# A nanobody against RelE, side chain by side chain

The target is the addiction module toxin RelE from Aliivibrio.

Target sequence: MNDYEFFIRINDAILLEFDVFKPWEKTLLLSVQNQLMDRFPLSDPQRELLTKILDKKRPKKKKKRTI

Starting nanobody, numbered sequentially along the chain: DVQLVESGGGLVQPGGSLRLSCVASGFTVSRYWMGWVRQAPGKGLEWVSYIFIGGLTAYADSVEGRFAISRDNAKNTLYLQMNRLKPEDTAVYYCAKEYFALLLEENDAGGIAGQGTQVTVSS

Modelled complex:
Amino acid sequence: MNDYEFFIRINDAILLEFDVFKPWEKTLLLSVQNQLMDRFPLSDPQRELLTKILDKKRPKKKKKRTI
Amino acid sequence: DVQLVESGGGLVQPGGSLRLSCVASGFTVSRYWMGWVRQAPGKGLEWVSYIFIGGLTAYADSVEGRFAISRDNAKNTLYLQMNRLKPEDTAVYYCAKEYFALLLEENDAGGIAGQGTQVTVSS
Repeated sequence: MNDYEFFIRINDAILLEFDVFKPWEKTLLLSVQNQLMDRFPLSDPQRELLTKILDKKRPKKKKKRTI
Repeated sequence: DVQLVESGGGLVQPGGSLRLSCVASGFTVSRYWMGWVRQAPGKGLEWVSYIFIGGLTAYADSVEGRFAISRDNAKNTLYLQMNRLKPEDTAVYYCAKEYFALLLEENDAGGIAGQGTQVTVSS
């Protein structure tokens, strides 16, 4: 997954699913959004962590009106 | 060539404060996700705090509200301000460059850490 594809996934996660993330995961998503907007590429360790966070199965207990 | 040197540990009473320092060489701290991890006697590593490139910070539940991570980019140095210290905070504290195993609950994900600094909280 390239940085553009991560950016799209991260924006979708923030917009649509933000409430399912733990507090540190929320901070990470916002931080990566800013990092990519500032044109700092992701490192391989950062890519690995992001992939695992975005692919993690989560219970869905939140309201459906997120958008 | 890449090196992290922690300092500022010591013996302190419960309720006290300490500030840990981590001087980095061989890379620029502001260009990486930096953090603190700790190891209590006879226990595994525990993540404590991270600071991201843009300056946002994250904390483990056990230290949130008591600890504050920061950095001084001019000195290439990372800090951990520890307030309202408890005996449970007794550990060796390590500065870490992109060490994510603990966030993923995995055994070893790579990254770089220093030699550590001992913090002892005892009445």

Every structure and outcome here is computed rather than measured, so take the effects on binding as plausible guesses.

## The aromatic contact at binder position 52, and the loops around it

We begin with F52N. In the starting nanobody, our working design for now, F52 rests its ring against target T27, L28 and S31. The variant comes out far behind in the prediction, with no reliable placement on the target. Asparagine is smaller and much more polar, so it probably cannot cover this stretch of helix as phenylalanine does. We keep F52.

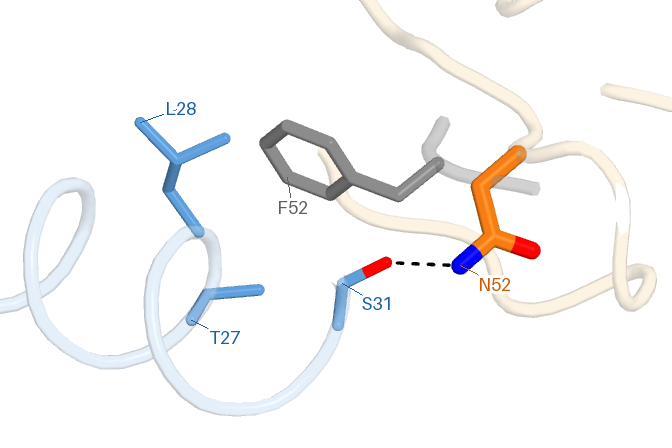
Binder F52N beside target T27, L28 and S31, with the old side chain in gray, the new one in orange and target residues in blue. Throughout, dashed lines are the polar contacts of just the one model drawn; the text counts only contacts that most of the models share.

Now take E98S+L104F. Binder E98 hydrogen-bonds to target S43 and Q46, while binder L104 lies against target L49 and K52. The predicted effect is strongly negative, and the model finds no convincing complex. Serine may be too short for those hydrogen bonds, or phenylalanine too bulky for its site, but we cannot separate the two. Both are dropped.

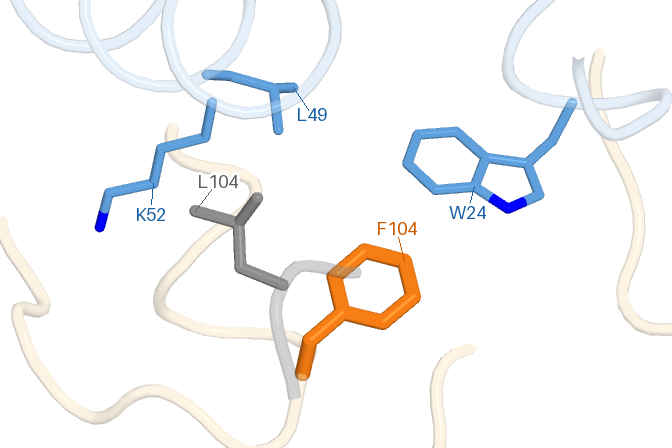
L104F, with the variant laid onto the earlier pose, near target W24, L49 and K52.

With L56Q, we replace a leucine that touches target T27, L30 and S31. The result is about level by the score. Glutamine gives up T27 and L30 but stays against S31 and hydrogen-bonds to it, which looks like an even trade. The working design retains leucine.

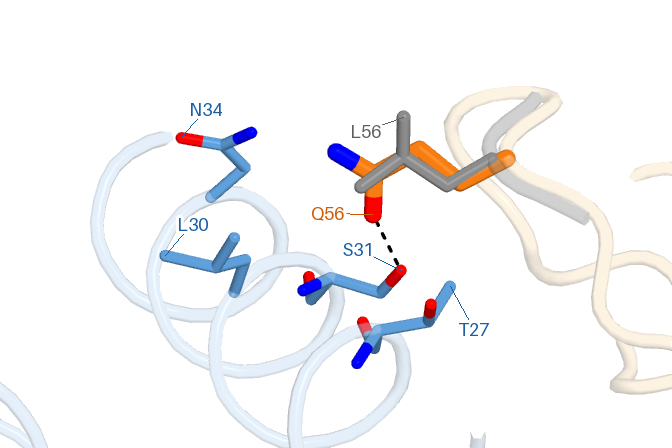
L56Q alongside target T27, L30, S31 and N34.

What about F52H, which offers target T27, L28 and S31 a different ring? It underperforms badly in silico, leaving the binding geometry uncertain, and we set it aside. Histidine and asparagine are both smaller and more polar than phenylalanine. Together they suggest that this site needs a broad nonpolar face, and that aromaticity alone is insufficient.

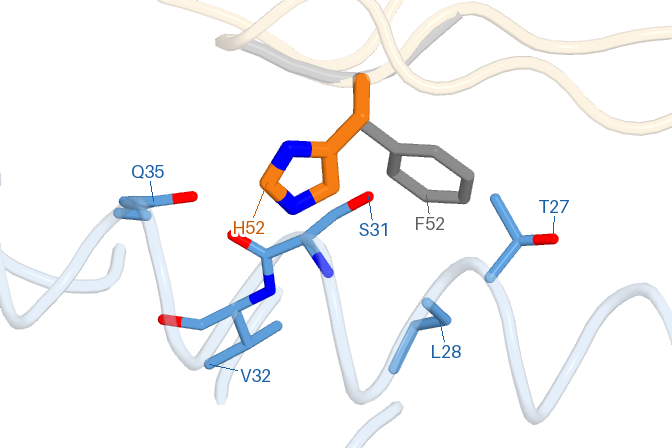
F52H, superimposed on the earlier pose, with target T27, L28, S31, V32 and Q35.

L103V shortens a binder side chain that contacts target W24 and L49. The prediction hardly moves. Valine still reaches both, and the neighboring binder L104 picks up target E48. There seems to be some latitude in size here, though we stay with L103.

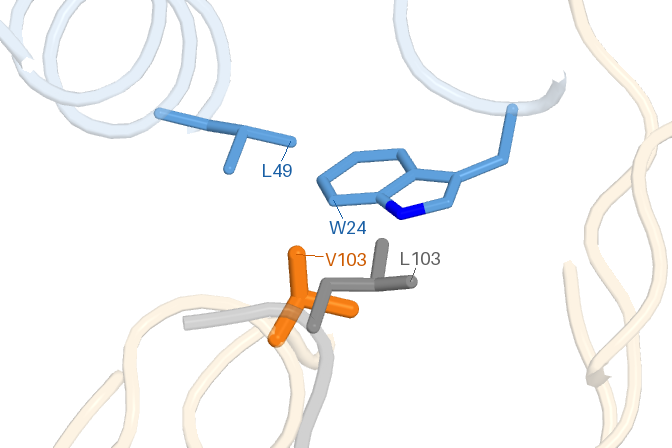
L103V next to target W24 and L49.

Consider F52H+E106D. Binder F52 covers target T27, L28 and S31, and binder E106 forms a salt bridge with target K52 while sitting near the like-charged target E48. This variant is far inferior by the score and is not kept. There is no trustworthy complex to inspect, but F52H alone has a similar effect, making it the likely cause.

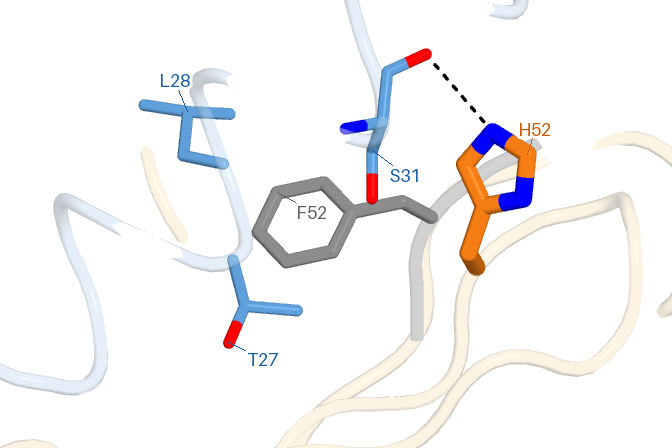
The F52H substitution of this pair, with target T27, L28 and S31.

Here is E106D by itself, shortening the acidic side chain near target K52 and E48. It roughly ties with the working design. Aspartate preserves the salt bridge to K52 and is no longer close to E48, but any relief of repulsion apparently matters little. That supports histidine as the problem in the pair. E106 stays.

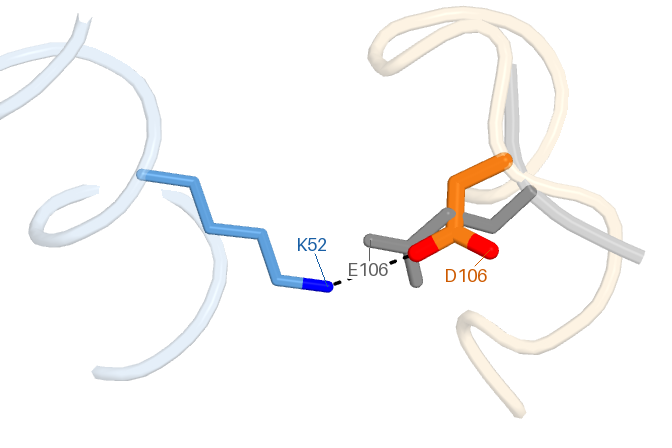
E106D with target K52.

## The CDR3 loop and the target helix around L49

L102G removes a side chain from CDR3, the nanobody's third binding loop, where the leucine has no consistent contact with the target. The variant comes out ahead in the prediction and becomes the working design.

Glycine makes no lasting contact either. Elsewhere, binder W33 loses target L49, binder L56 loses target S31, and binder E106 no longer sits near target E48. These changes do not clearly explain the gain. Perhaps glycine's backbone freedom lets the loop settle more comfortably.

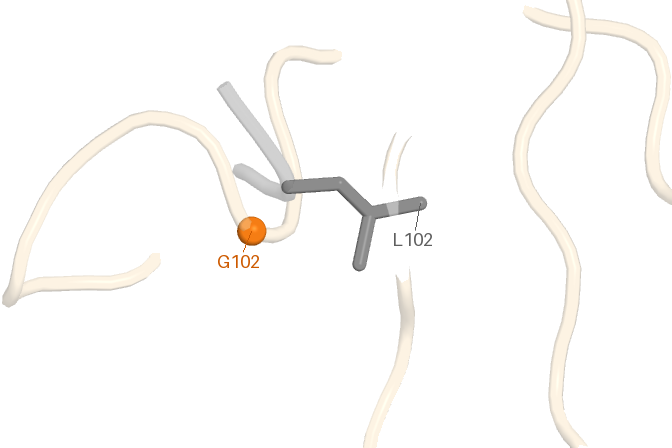
L102G, with no target residue close enough to draw.

On that background, we try E98W. The binder's glutamate hydrogen-bonds to target S43 and Q46 and nestles against P45 and Q46. The predicted effect is negative by a wide margin, and no dependable binding arrangement emerges. Tryptophan is bulky and cannot accept hydrogen bonds as a carboxylate does. Losing those bonds could also explain the earlier variant containing E98S. We hold on to E98.

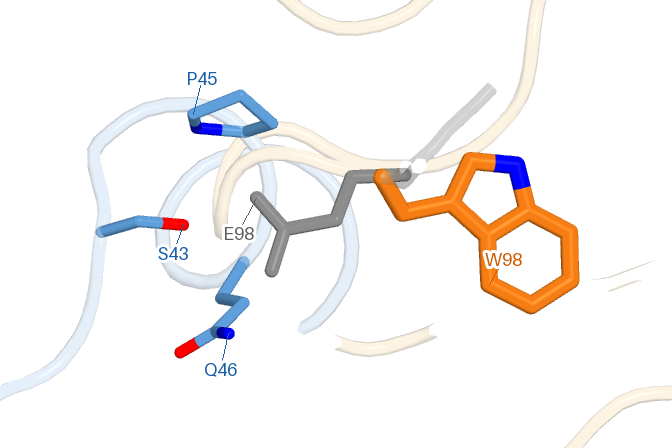
E98W, laid onto the earlier pose, beside target S43, P45 and Q46.

A109L enlarges a binder alanine that has no regular partner on the target. This variant outperforms the working design in silico. Leucine reaches target E48, and the added packing may account for the gain. Remember that glutamate has methylene groups beneath its charged tip, which a nonpolar side chain can lean on. We carry A109L forward with L102G.

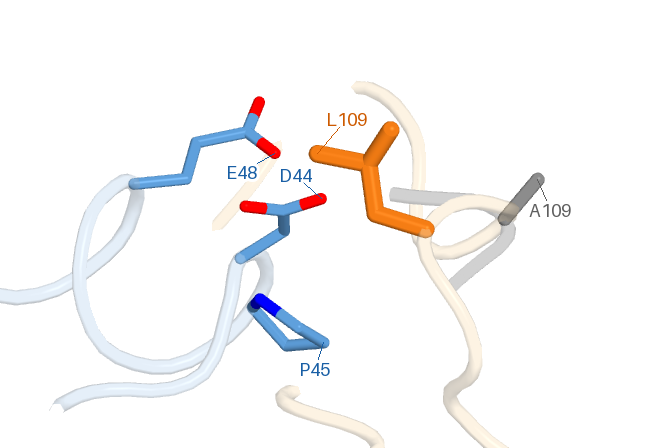
A109L near target D44, P45 and E48, with the old binder laid onto the new pose.

L104I moves the branch point of the side chain lying against target L49 and K52. The predicted effect is essentially neutral. Isoleucine keeps the same partners, so either aliphatic shape seems acceptable, and L104 remains.

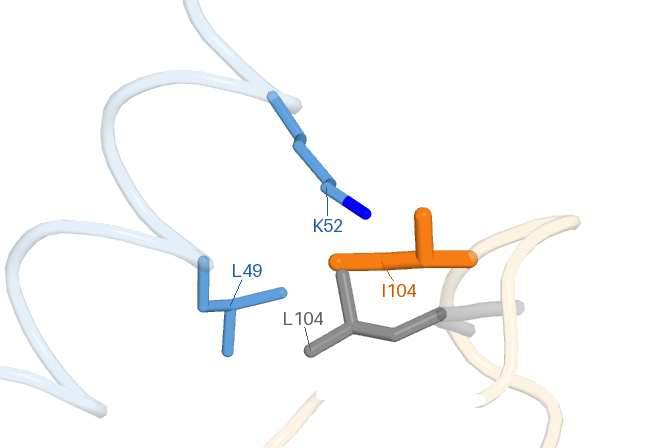
L104I by target L49 and K52, with the old binder aligned to the new pose.

Now look at L104Y+L109M. Binder L104 touches target L49 and K52, and binder L109 touches target E48. The pair is inferior by the score, so both leucines stay.

Yet the modelled interface grows. Tyrosine keeps the old partners, adds target W24, I53 and K56, and hydrogen-bonds to target E25. Methionine reaches both E48 and K52 on the target. The contacts do not explain the decline, and they show us that a larger footprint need not mean stronger predicted binding.

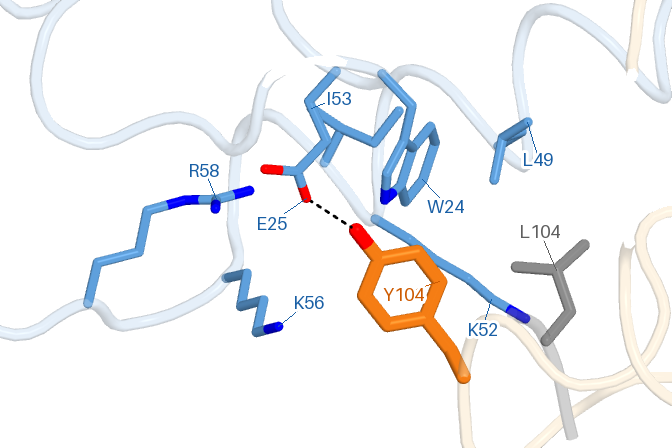
L104Y among target W24, E25, L49, K52, I53 and K56, with the old binder laid onto the new pose.

L103M+L104Y replaces adjacent leucines, the first touching target W24 and L49, the second target L49 and K52. This comes out about even in the prediction and is not adopted. Tyrosine again bonds to target E25 and meets W24, L49, I53 and K56, though not K52. Methionine holds only target W24, and binder E98 loses its packing with target P45.

Gains and losses may cancel. It is tempting to blame L109M for the previous result, but L103M could be compensating for the tyrosine here, and we have not seen L104Y alone.

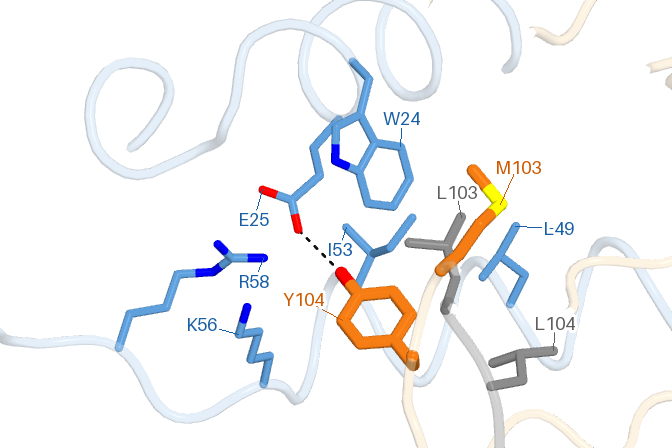
L103M+L104Y near target W24, E25, L49, I53 and K56, with the old binder aligned to the new pose.

## The CDR2 edge at target T27, together with CDR3

In L56Y+F100P, we change binder L56, which now touches only target T27, and binder F100, which covers target P45 and L49. The variant underperforms heavily in silico and is discarded.

Tyrosine spans target T27, L30 and S31 and hydrogen-bonds to N34, but proline retains only target L49. Binder A58 also loses target T27, and binder E98 stops packing against target Q46. Removing the aromatic ring while constraining the backbone near E98 is a plausible cause, although the tyrosine may contribute too.

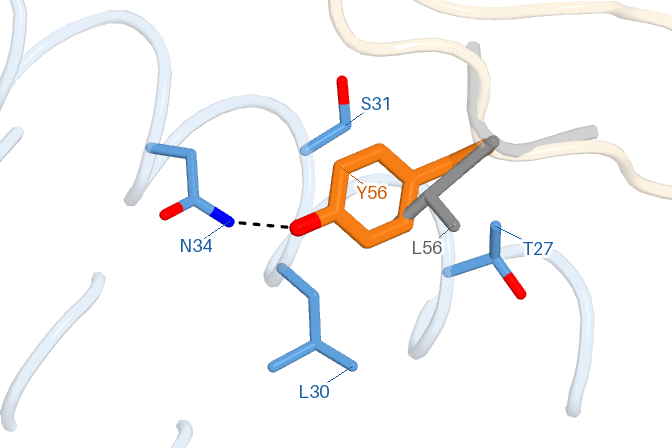
L56Y facing target T27, L30, S31 and N34.

T57A+A101P changes a binder threonine that just grazes target T27 and a binder alanine without any persistent target contact. The variant is superior by the score, and both substitutions join the working design. Binder A57 still only brushes target T27, and P101 finds no steady partner, so the contacts offer no explanation. Proline might stabilize a useful loop shape, but either substitution could be responsible.

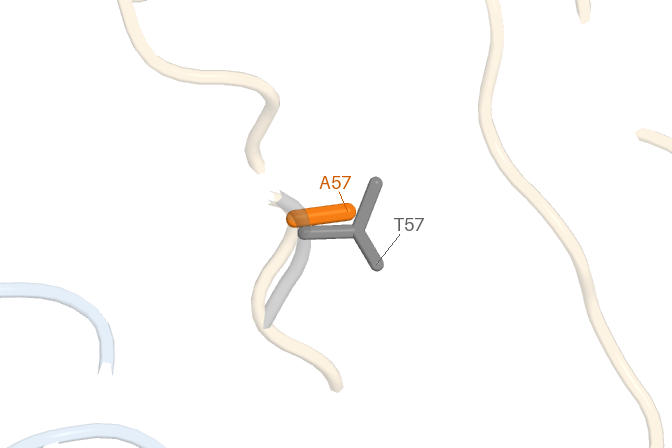
T57A, with no target residue near enough to be shown.

We return to E106D in this new setting, where binder E106 no longer has a stable contact with the target. The prediction is practically unchanged. Aspartate has no stable contact either, so exchanging one acid for another presumably does little to the interface. We leave E106 in place.

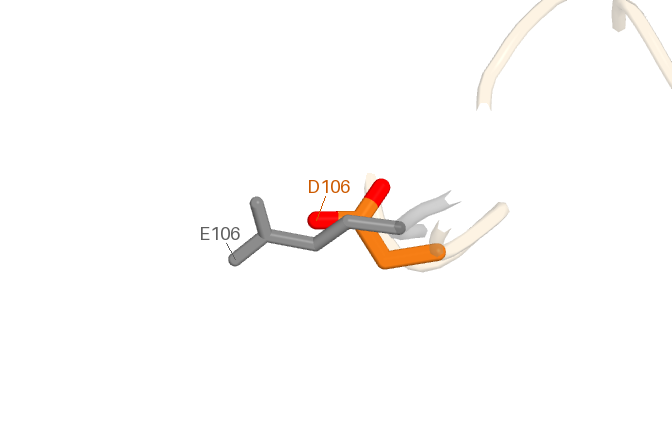
E106D, with no target residue within drawing range.

## The whole interface

The best design overall carries T57A+A101P+L102G+A109L. It comes out far ahead of the starting nanobody in the prediction, and its interface is modelled with confidence.

Final sequence: DVQLVESGGGLVQPGGSLRLSCVASGFTVSRYWMGWVRQAPGKGLEWVSYIFIGGLAAYADSVEGRFAISRDNAKNTLYLQMNRLKPEDTAVYYCAKEYFPGLLEENDLGGIAGQGTQVTVSS

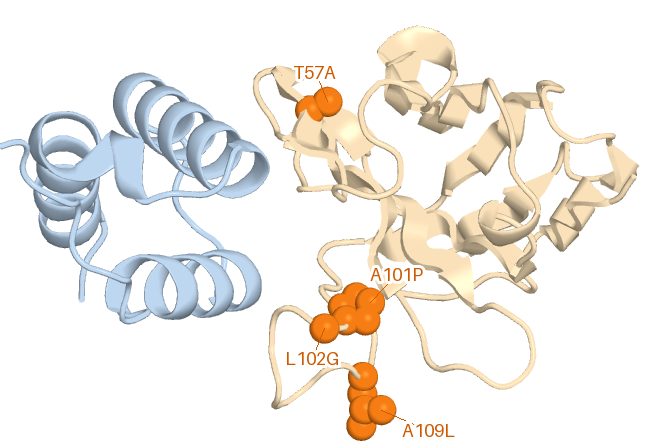
The final complex, with the target in pale blue, the binder in pale orange and side chains that differ from the start as orange spheres.

So what does RelE want from a binder? The predictions favor aromatic and aliphatic coverage of its helices. Binder F52 covers target T27, L28 and S31. Binder W33 lies against target L28, V32 and Q46 and hydrogen-bonds to Q35. Binder W47, A58 and L103 gather around target W24, while binder F100, L103 and L104 meet target L49, and binder R31 and I53 reach target F40. Of these, R31, W33, W47, I53 and A58 are never varied, so their roles rest on the modelled structure alone.

The predictions also favor glutamate at binder position 98, hydrogen-bonded to target S43 and Q46. Target K52 has an acidic partner as well, binder E106 at the start and E105 at the end. There is more freedom at binder position 56, which tolerates glutamine, at 103 and 104, which accept similar aliphatic residues, and at 106, which takes either acid.

The predicted gains come from binder positions that start with little or no contact: glycine at 102, leucine at 109, and alanine at 57 together with proline at 101. Even the contact between L109 and target E48 is not a steady feature of the final model, so loop shape may matter as much as direct packing.

What the predictions disfavor is a smaller, polar residue at binder position 52, tryptophan at 98, and the pairs E98S+L104F, L56Y+F100P and, less severely, L104Y+L109M. They favor preserving the aromatic core and the E98 hydrogen bonds while adjusting the loop residues around them.